Design review of a minibinder against a Chloroflexota HEPN domain protein

The binder covered a helical surface of a HEPN domain-containing protein from Chloroflexota. One target helix offered a low patch of alanines bordered by larger nonpolar side chains, a glutamine and a threonine, and a second added arginines and leucines.

Target sequence: MHLSSDTQGALGLFAEAAQDMATASVELSLGRHFACVDFCNQAAEKAAQAVSLLRFGRRTTYDHDLRALGSQVGAPNDILPEMERLTPFHPEAFYADTPPEEADEVINAEQAGSYVQSARKILRWARSIVLSV

Starting binder, 79 residues: MKTFIEFLDALIEFDKPKMKEKIKELFEENGKDGVLFLLSHIQNNIELLKYILELLKEIGMDEEIIEAFQSQYNKLRGI

Predicted structure:
Amino acid sequence: MHLSSDTQGALGLFAEAAQDMATASVELSLGRHFACVDFCNQAAEKAAQAVSLLRFGRRTTYDHDLRALGSQVGAPNDILPEMERLTPFHPEAFYADTPPEEADEVINAEQAGSYVQSARKILRWARSIVLSV
Amino acid sequence: MKTFIEFLDALIEFDKPKMKEKIKELFEENGKDGVLFLLSHIQNNIELLKYILELLKEIGMDEEIIEAFQSQYNKLRGI
Repeated sequence: MHLSSDTQGALGLFAEAAQDMATASVELSLGRHFACVDFCNQAAEKAAQAVSLLRFGRRTTYDHDLRALGSQVGAPNDILPEMERLTPFHPEAFYADTPPEEADEVINAEQAGSYVQSARKILRWARSIVLSV
Repeated sequence: MKTFIEFLDALIEFDKPKMKEKIKELFEENGKDGVLFLLSHIQNNIELLKYILELLKEIGMDEEIIEAFQSQYNKLRGI
């Protein structure tokens, strides 16, 4: 079966999300806790946008609210809270309230690890949709 | 494709033994081209390139393949 450009785009975005998760784990191991959760935020967005491409043929416009994005692309009720938890960790929002030099002190290793687990749940959901075609 | 998807699963879970296993399987299935397919997907990810490069060395992967990953990593660093 020939894959559509939207299916190929969704698979590519999901692969990028998986790479972001590995990078998040590398950053966590180096004590770079904000970088870790930033990659988790990016991975969650890419996973949701992969689902959007597959289901709607386009990415979904949103204003950094990952819960809203998840809702728009049909994420189930057990995934939406995980997306909400990750929403603050994009650079524009986080650095508005936290100087960059303090970022790794604001988020400790245990918190970063828990955000990695949130992102994994989101990606497992997205995998079940994107890689079932 | 199945092996590459399982490699992506190992990335998500940060499962180093499984990453190594799936890299070996990519090589067993399609030789050099199987592992270079992986390079084409991670070629812009400097931290992951660095991490995977070390895994290739631990596996004892062919020098040509290691050099391809090393060259891309150096390119991203500006070397």

At the start, the binder's first helix lay across target Ala15, Ala18 and Ala22 and reached the arginines, while its third and fourth helices met target Gln19. The structures and binding effects described here were all computed, and none of these binders was made or measured. Each mutant was compared with the baseline, meaning the best design up to that point. Edited residues always belong to the binder.

Mutant 1 had glycine in place of Asn30, a residue of the second helix with no lasting contact with the target. It ranked level with the baseline and was not kept. Glycine made no contact either, and its usual cost to helix stability did not show in the prediction.

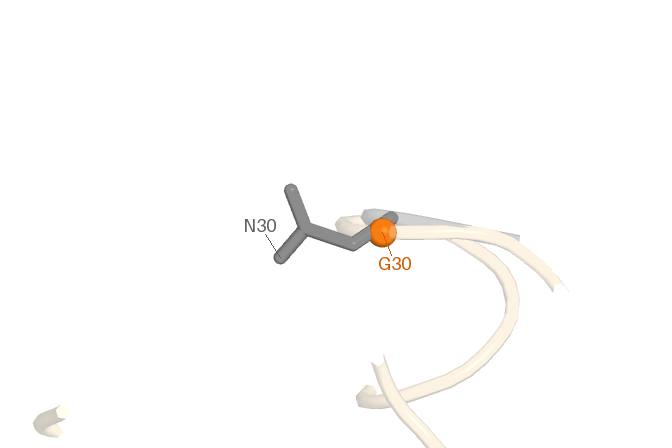
Glycine in place of Asn30, with the old side chain gray and the new orange; target residues, blue in these close-ups, are too distant to appear. Dashes in these pictures mark polar contacts in a single prediction; the text goes by what most predictions agree on, which may be fewer bonds.

Mutant 2 carried tyrosine in place of Leu8 and valine in place of Asp9, both in the first helix. The leucine had rested on target Ala15 and Ala18, and the aspartate had formed a salt bridge with target Arg127. Predicted binding was weaker, and both edits were dropped. Tyrosine still covered the alanines and added a hydrogen bond to target Gln19, but valine only grazed the arginine. The lost charge pair, the bulky ring or both could have been responsible.

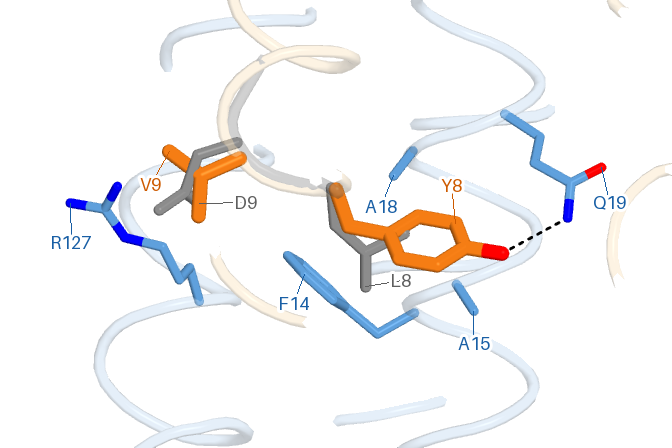
Tyrosine in place of Leu8 and valine in place of Asp9, with target Ala15, Ala18, Gln19 and Arg127.

Mutant 3 put lysine in place of Glu54, which sat in the fourth helix without engaging the target. The ranking hardly moved, so the baseline stood. Lysine also stayed clear of the interface, which probably explains why reversing the charge mattered so little.

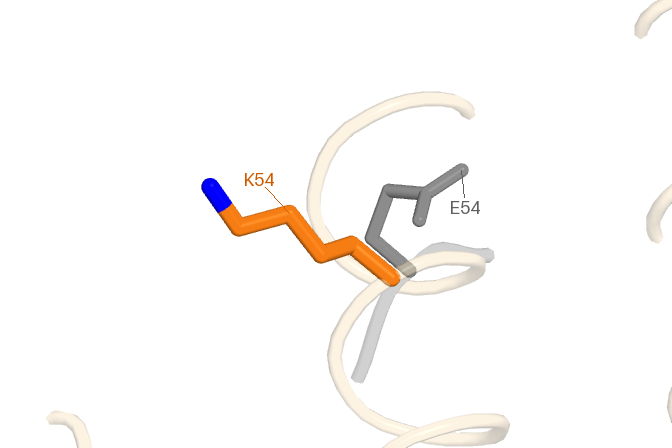
Lysine in place of Glu54, with no target residue near enough to draw.

Mutant 4 combined isoleucine in place of Leu11 with alanine in place of Glu13, both in the first helix. The leucine had covered target Ala18, Gln19 and Ala22, while the glutamate had formed salt bridges with target Arg120 and Arg124. This pair came out behind in the prediction and was discarded. Isoleucine reached the same residues as leucine, and alanine kept a backbone hydrogen bond to target Arg120. The glutamate's salt bridges disappeared, however, as did one between binder Glu47 and target Arg32. Lost charge pairing was a plausible cause, though isoleucine's different branching may have contributed.

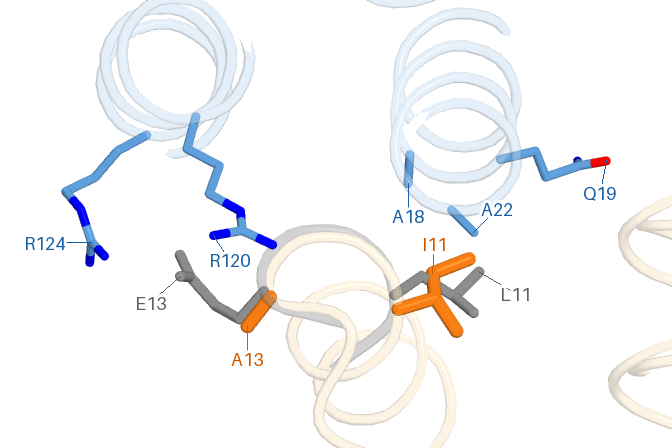
Isoleucine in place of Leu11 and alanine in place of Glu13, with target Ala18, Gln19, Ala22, Arg120 and Arg124.

Mutant 5 had tyrosine in place of Ile12, which lay in the first helix against target Phe14, Ala18, Arg120 and Leu123. Predicted binding was essentially unchanged, and isoleucine stayed. The ring extended to target Met21 and Arg124 and the backbone hydrogen bond to target Arg120 survived. Meanwhile, binder Glu13 lost its salt bridge to that arginine, and binder Asp9 its packing against target Arg127. The gains and losses may have cancelled.

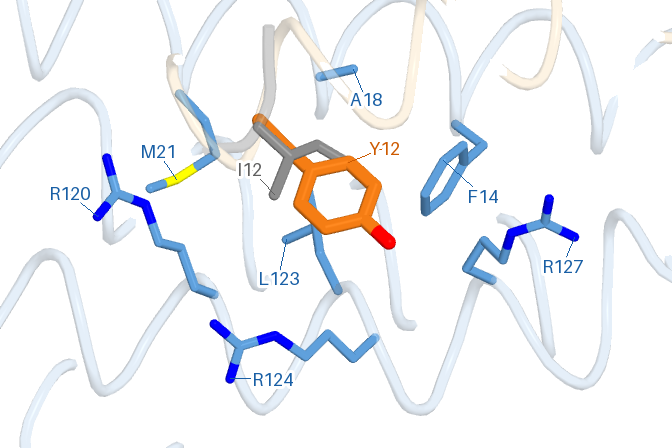
Tyrosine in place of Ile12, among target Phe14, Ala18, Met21, Arg120, Leu123 and Arg124.

Mutant 6 placed phenylalanine in place of Tyr51, a fourth-helix residue that leaned on target Val26. It ranked about the same and was not adopted. Phenylalanine met the same valine, suggesting that the hydroxyl added little to this nonpolar contact.

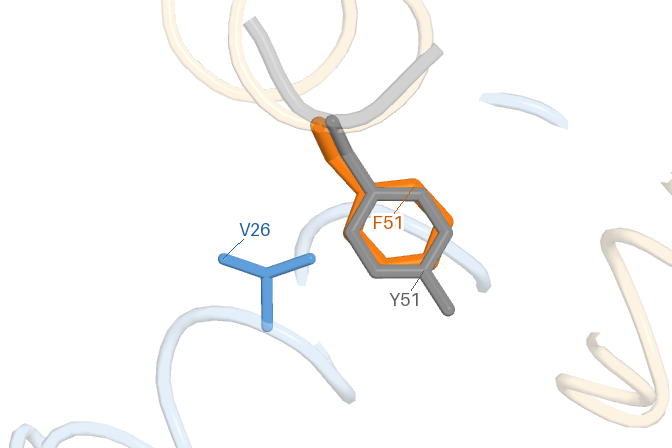
Phenylalanine in place of Tyr51, beside target Val26.

Mutant 7 carried glycine in place of Leu11 and aspartate in place of Glu47. The leucine had spanned target Ala18, Gln19 and Ala22. The glutamate, in the fourth helix, had paired with target Arg32 while lying near the like-charged target Glu27. The mutant ranked far worse and was rejected. It could not be placed reliably on the target, so its contacts were unknown. Glycine removes a nonpolar side chain and loosens a helix, making it the likelier cause, but the edits were not separated.

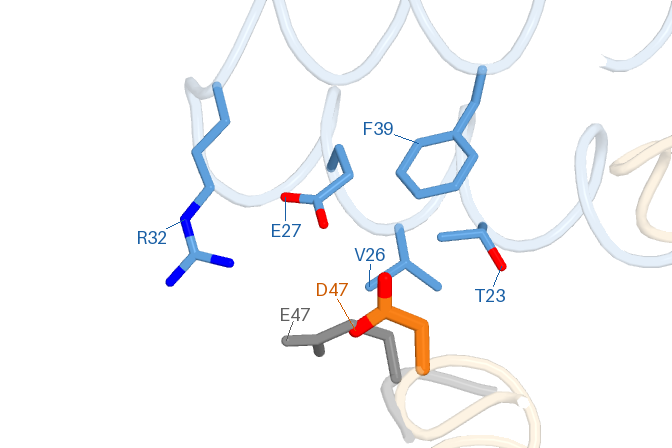
Aspartate in place of Glu47, overlaid on the baseline's pose, with target Thr23, Val26, Glu27 and Arg32.

Mutant 8 had valine in place of Leu48, which pressed against target Gln19 from the fourth helix. It came out ahead in the prediction and became the baseline. Valine kept that contact, binder Asn45 switched its hydrogen bond from target Thr23 to Gln19, and binder Met1 and Phe4 reached target Leu11. Binder Leu11 lost touch with target Ala22, and binder Glu47 with target Arg32. These scattered changes suggested a small shift in how the binder sat, with no single contact clearly explaining the gain.

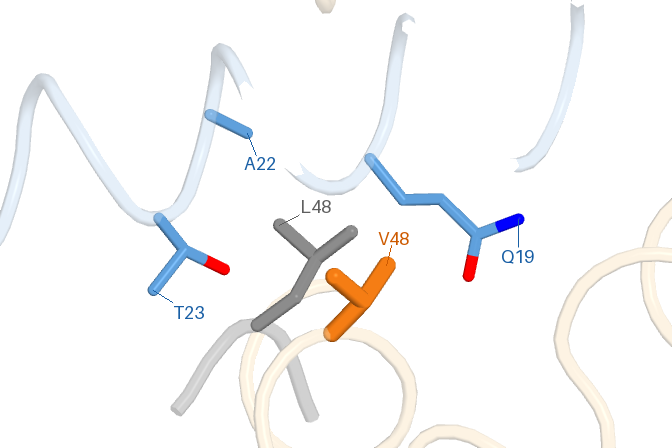
Valine in place of Leu48, with target Gln19, Ala22 and Thr23.

Mutant 9 put tyrosine in place of Ile42, a third-helix residue that also touched target Gln19. Predicted binding was much weaker, and isoleucine was retained. Tyrosine still met the glutamine, but binder Leu11 and Asn45 lost their contacts with it and returned to target Ala22 and Thr23, respectively. The large ring may have crowded its neighbours away from the glutamine, and a restored salt bridge at binder Glu47 did not compensate.

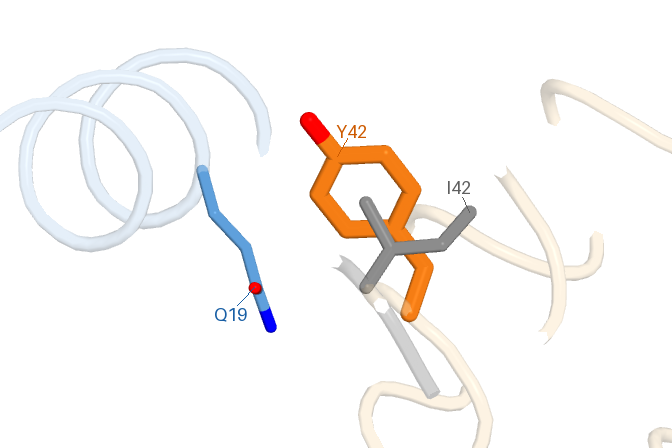
Tyrosine in place of Ile42, next to target Gln19.

Mutant 10 combined valine in place of Lys32, in the third helix, with lysine in place of Asn44, in the following loop. Neither original residue had a steady partner on the target. The prediction was much the same, and neither edit was carried forward. The replacements also stayed off the target, consistent with both positions lying outside the interface.

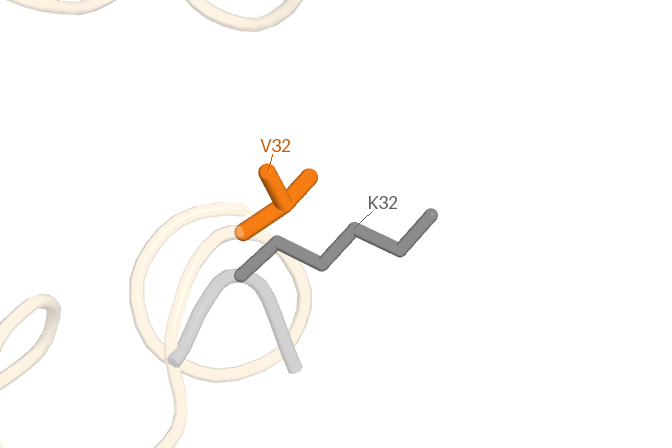
Valine in place of Lys32, with no target residue within drawing range.

Mutant 11 had arginine in place of Leu8 and asparagine in place of Val48. In this baseline the leucine touched target Phe14, Ala15 and Ala18, and the valine touched target Gln19. The mutant fell far behind in the prediction and was set aside. No dependable bound arrangement emerged. A long, charged side chain probably suited the nonpolar patch poorly, although asparagine, which is polar and a poor helix former, may have shared the blame.

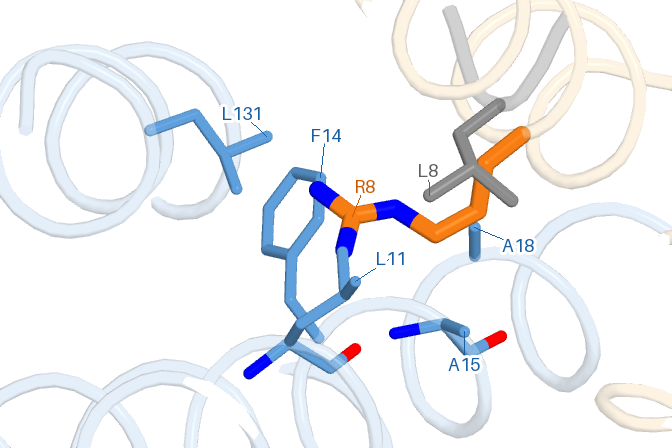
Arginine in place of Leu8, overlaid on the baseline's pose, with target Leu11, Phe14, Ala15, Ala18 and Leu131.

Mutant 12 carried tyrosine in place of Phe4, which touched target Leu11 from the first helix, and leucine in place of Val48, which touched target Gln19. It ranked alongside the baseline, which was kept. Tyrosine only brushed target Ala15, while leucine held the glutamine and several starting contacts returned, including binder Tyr51 on target Val26. Leucine alone had ranked below valine, so tyrosine may have offset the reversal, but the contacts did not show how.

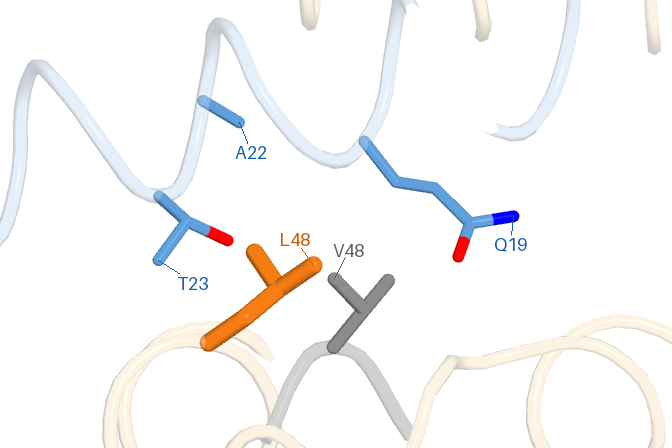
Leucine in place of Val48, with target Gln19, Ala22 and Thr23.

Mutant 13 put tyrosine in place of Phe14, in the loop after the first helix, where the ring covered target Ala22, Ser25 and Val26. Predicted binding held steady, and the edit was not kept. Tyrosine covered the same residues, while binder Leu11 gained target Ala22 and binder Ile12 gained target Met21. The shared aromatic ring apparently did the work at this site.

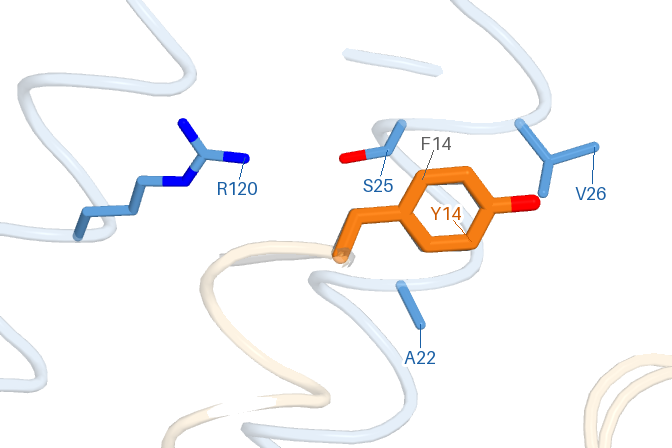
Tyrosine in place of binder Phe14, with target Ala22, Ser25, Val26 and Arg120.

Mutant 14 had valine in place of Leu11, which now lay against target Ala18 and Gln19. It ranked far worse, so leucine remained. Valine reached only the alanine, and binder Asn45 touched the glutamine without hydrogen bonding to it. The shorter side chain, also less favorable in a helix, probably left the middle of the interface underfilled. That reading fitted the earlier glycine mutant and the milder setback with isoleucine, which had preserved leucine's reach.

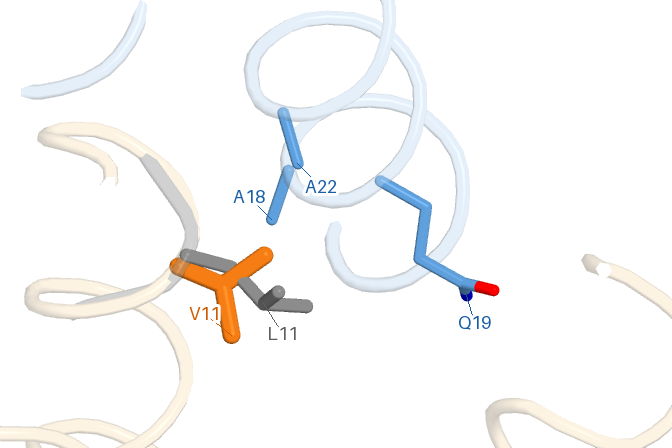
Valine in place of binder Leu11, with target Ala18, Gln19 and Ala22.

Mutant 15 combined methionine in place of Ile5 with tyrosine in place of Val48. The isoleucine, in the first helix, had met target Arg127 and Leu131, and the valine had met target Gln19. The result was roughly a tie in the prediction, leaving the baseline unchanged. Methionine added target Phe14 and tyrosine added target Ala22, but binder Ile42 lost its packing on the glutamine and binder Asn45 its hydrogen bond. Wider coverage may have balanced those losses. Position 48 accepted a large ring here, so small size alone was unlikely to explain valine's earlier advantage.

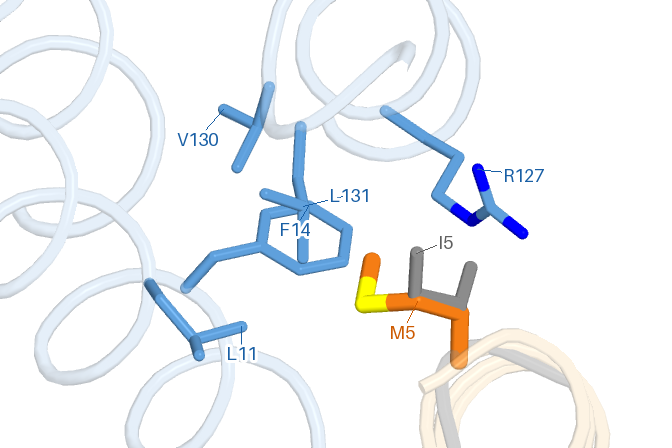
Methionine in place of Ile5, with target Leu11, Phe14, Arg127 and Leu131.

Mutant 16 put phenylalanine in place of Leu8, which rested on target Phe14, Ala15 and Ala18. Predicted binding weakened, and the edit was dropped. The ring kept the alanines but lost the target phenylalanine. Together with the tyrosine and arginine mutants, this suggested that the patch suited leucine's shape as well as its nonpolar character.

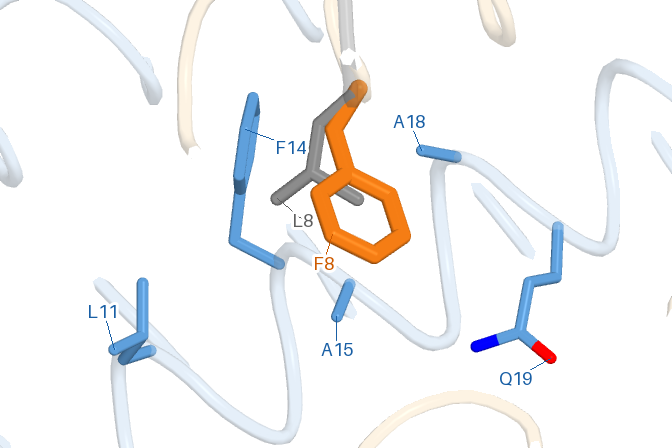
Phenylalanine in place of Leu8, with target Phe14, Ala15, Ala18 and Gln19.

Mutant 17 carried threonine in place of Glu47 and valine in place of Leu49, fourth-helix residues with no persistent target contact in this baseline. It ranked better, and both edits entered the new baseline. Threonine settled against target Thr23 and Val26, while valine stayed off the target. Binder Leu11 regained target Ala22, binder Phe4 left target Leu11, and binder Asn45 traded its hydrogen bond with target Gln19 for packing. A short, neutral side chain plausibly suited this edge, near the acidic target Glu27, but an indirect contribution from binder Val49 could not be excluded.

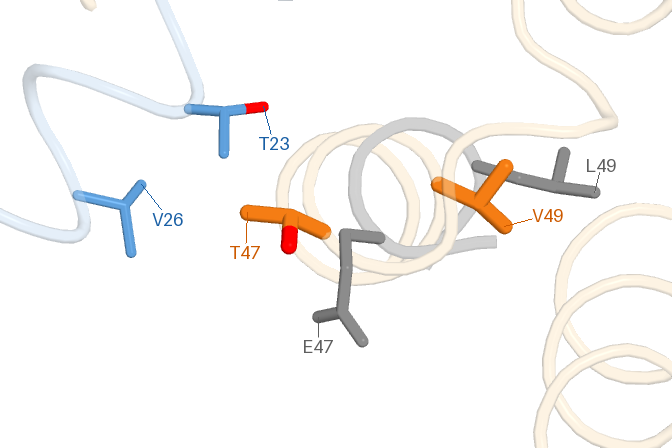
Threonine in place of Glu47 and valine in place of Leu49, with target Thr23 and Val26.

Mutant 18 had glutamine in place of Ile5, which now touched only target Leu131. It came out neither ahead nor behind in the prediction, and isoleucine stayed. Glutamine made the same contact, suggesting that this peripheral position tolerated a polar side chain.

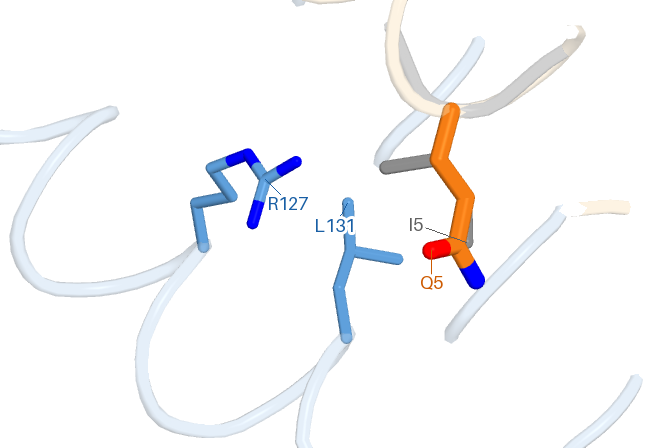
Glutamine in place of Ile5, with target Arg127 and Leu131.

The best design overall was mutant 17, with threonine in place of Glu47, valine in place of Leu48 and valine in place of Leu49. It ranked better than the starting binder, and its interface was modelled with confidence.

Final binder: MKTFIEFLDALIEFDKPKMKEKIKELFEENGKDGVLFLLSHIQNNITVVKYILELLKEIGMDEEIIEAFQSQYNKLRGI

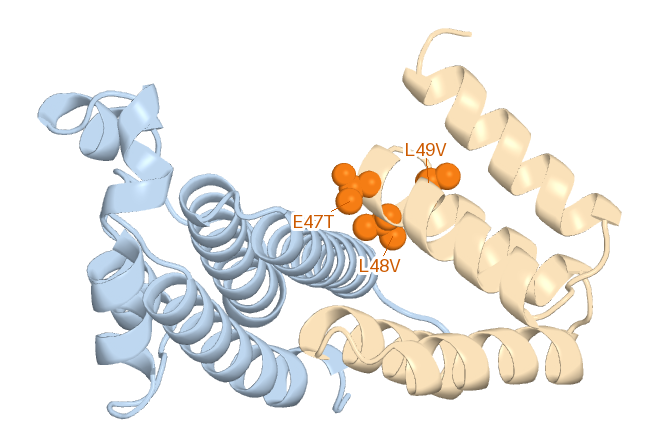
The final complex, with the target pale blue, the binder pale orange and the side chains that differ from the start as orange spheres.

For this target, the predictions favored leucines at binder positions 8 and 11 over the alanine patch. Beside them, position 12 accepted isoleucine or tyrosine, and position 14 either phenylalanine or tyrosine. Binder Asp9 and Glu13 paired with the target's arginines and appeared worth keeping acidic, although each was replaced only alongside another edit. Around target Gln19, the favored arrangement joined a backbone hydrogen bond from binder His41 with packing from binder Ile42, Asn45 and Val48. Binder Thr47, introduced together with Val49, covered target Thr23 and Val26.

Edits at binder positions 5 and 51, and most of those outside the interface, made little predicted difference. The predictions disfavored a shorter side chain at binder position 11, tyrosine at 42, and an aromatic or, less certainly, a charged residue at 8.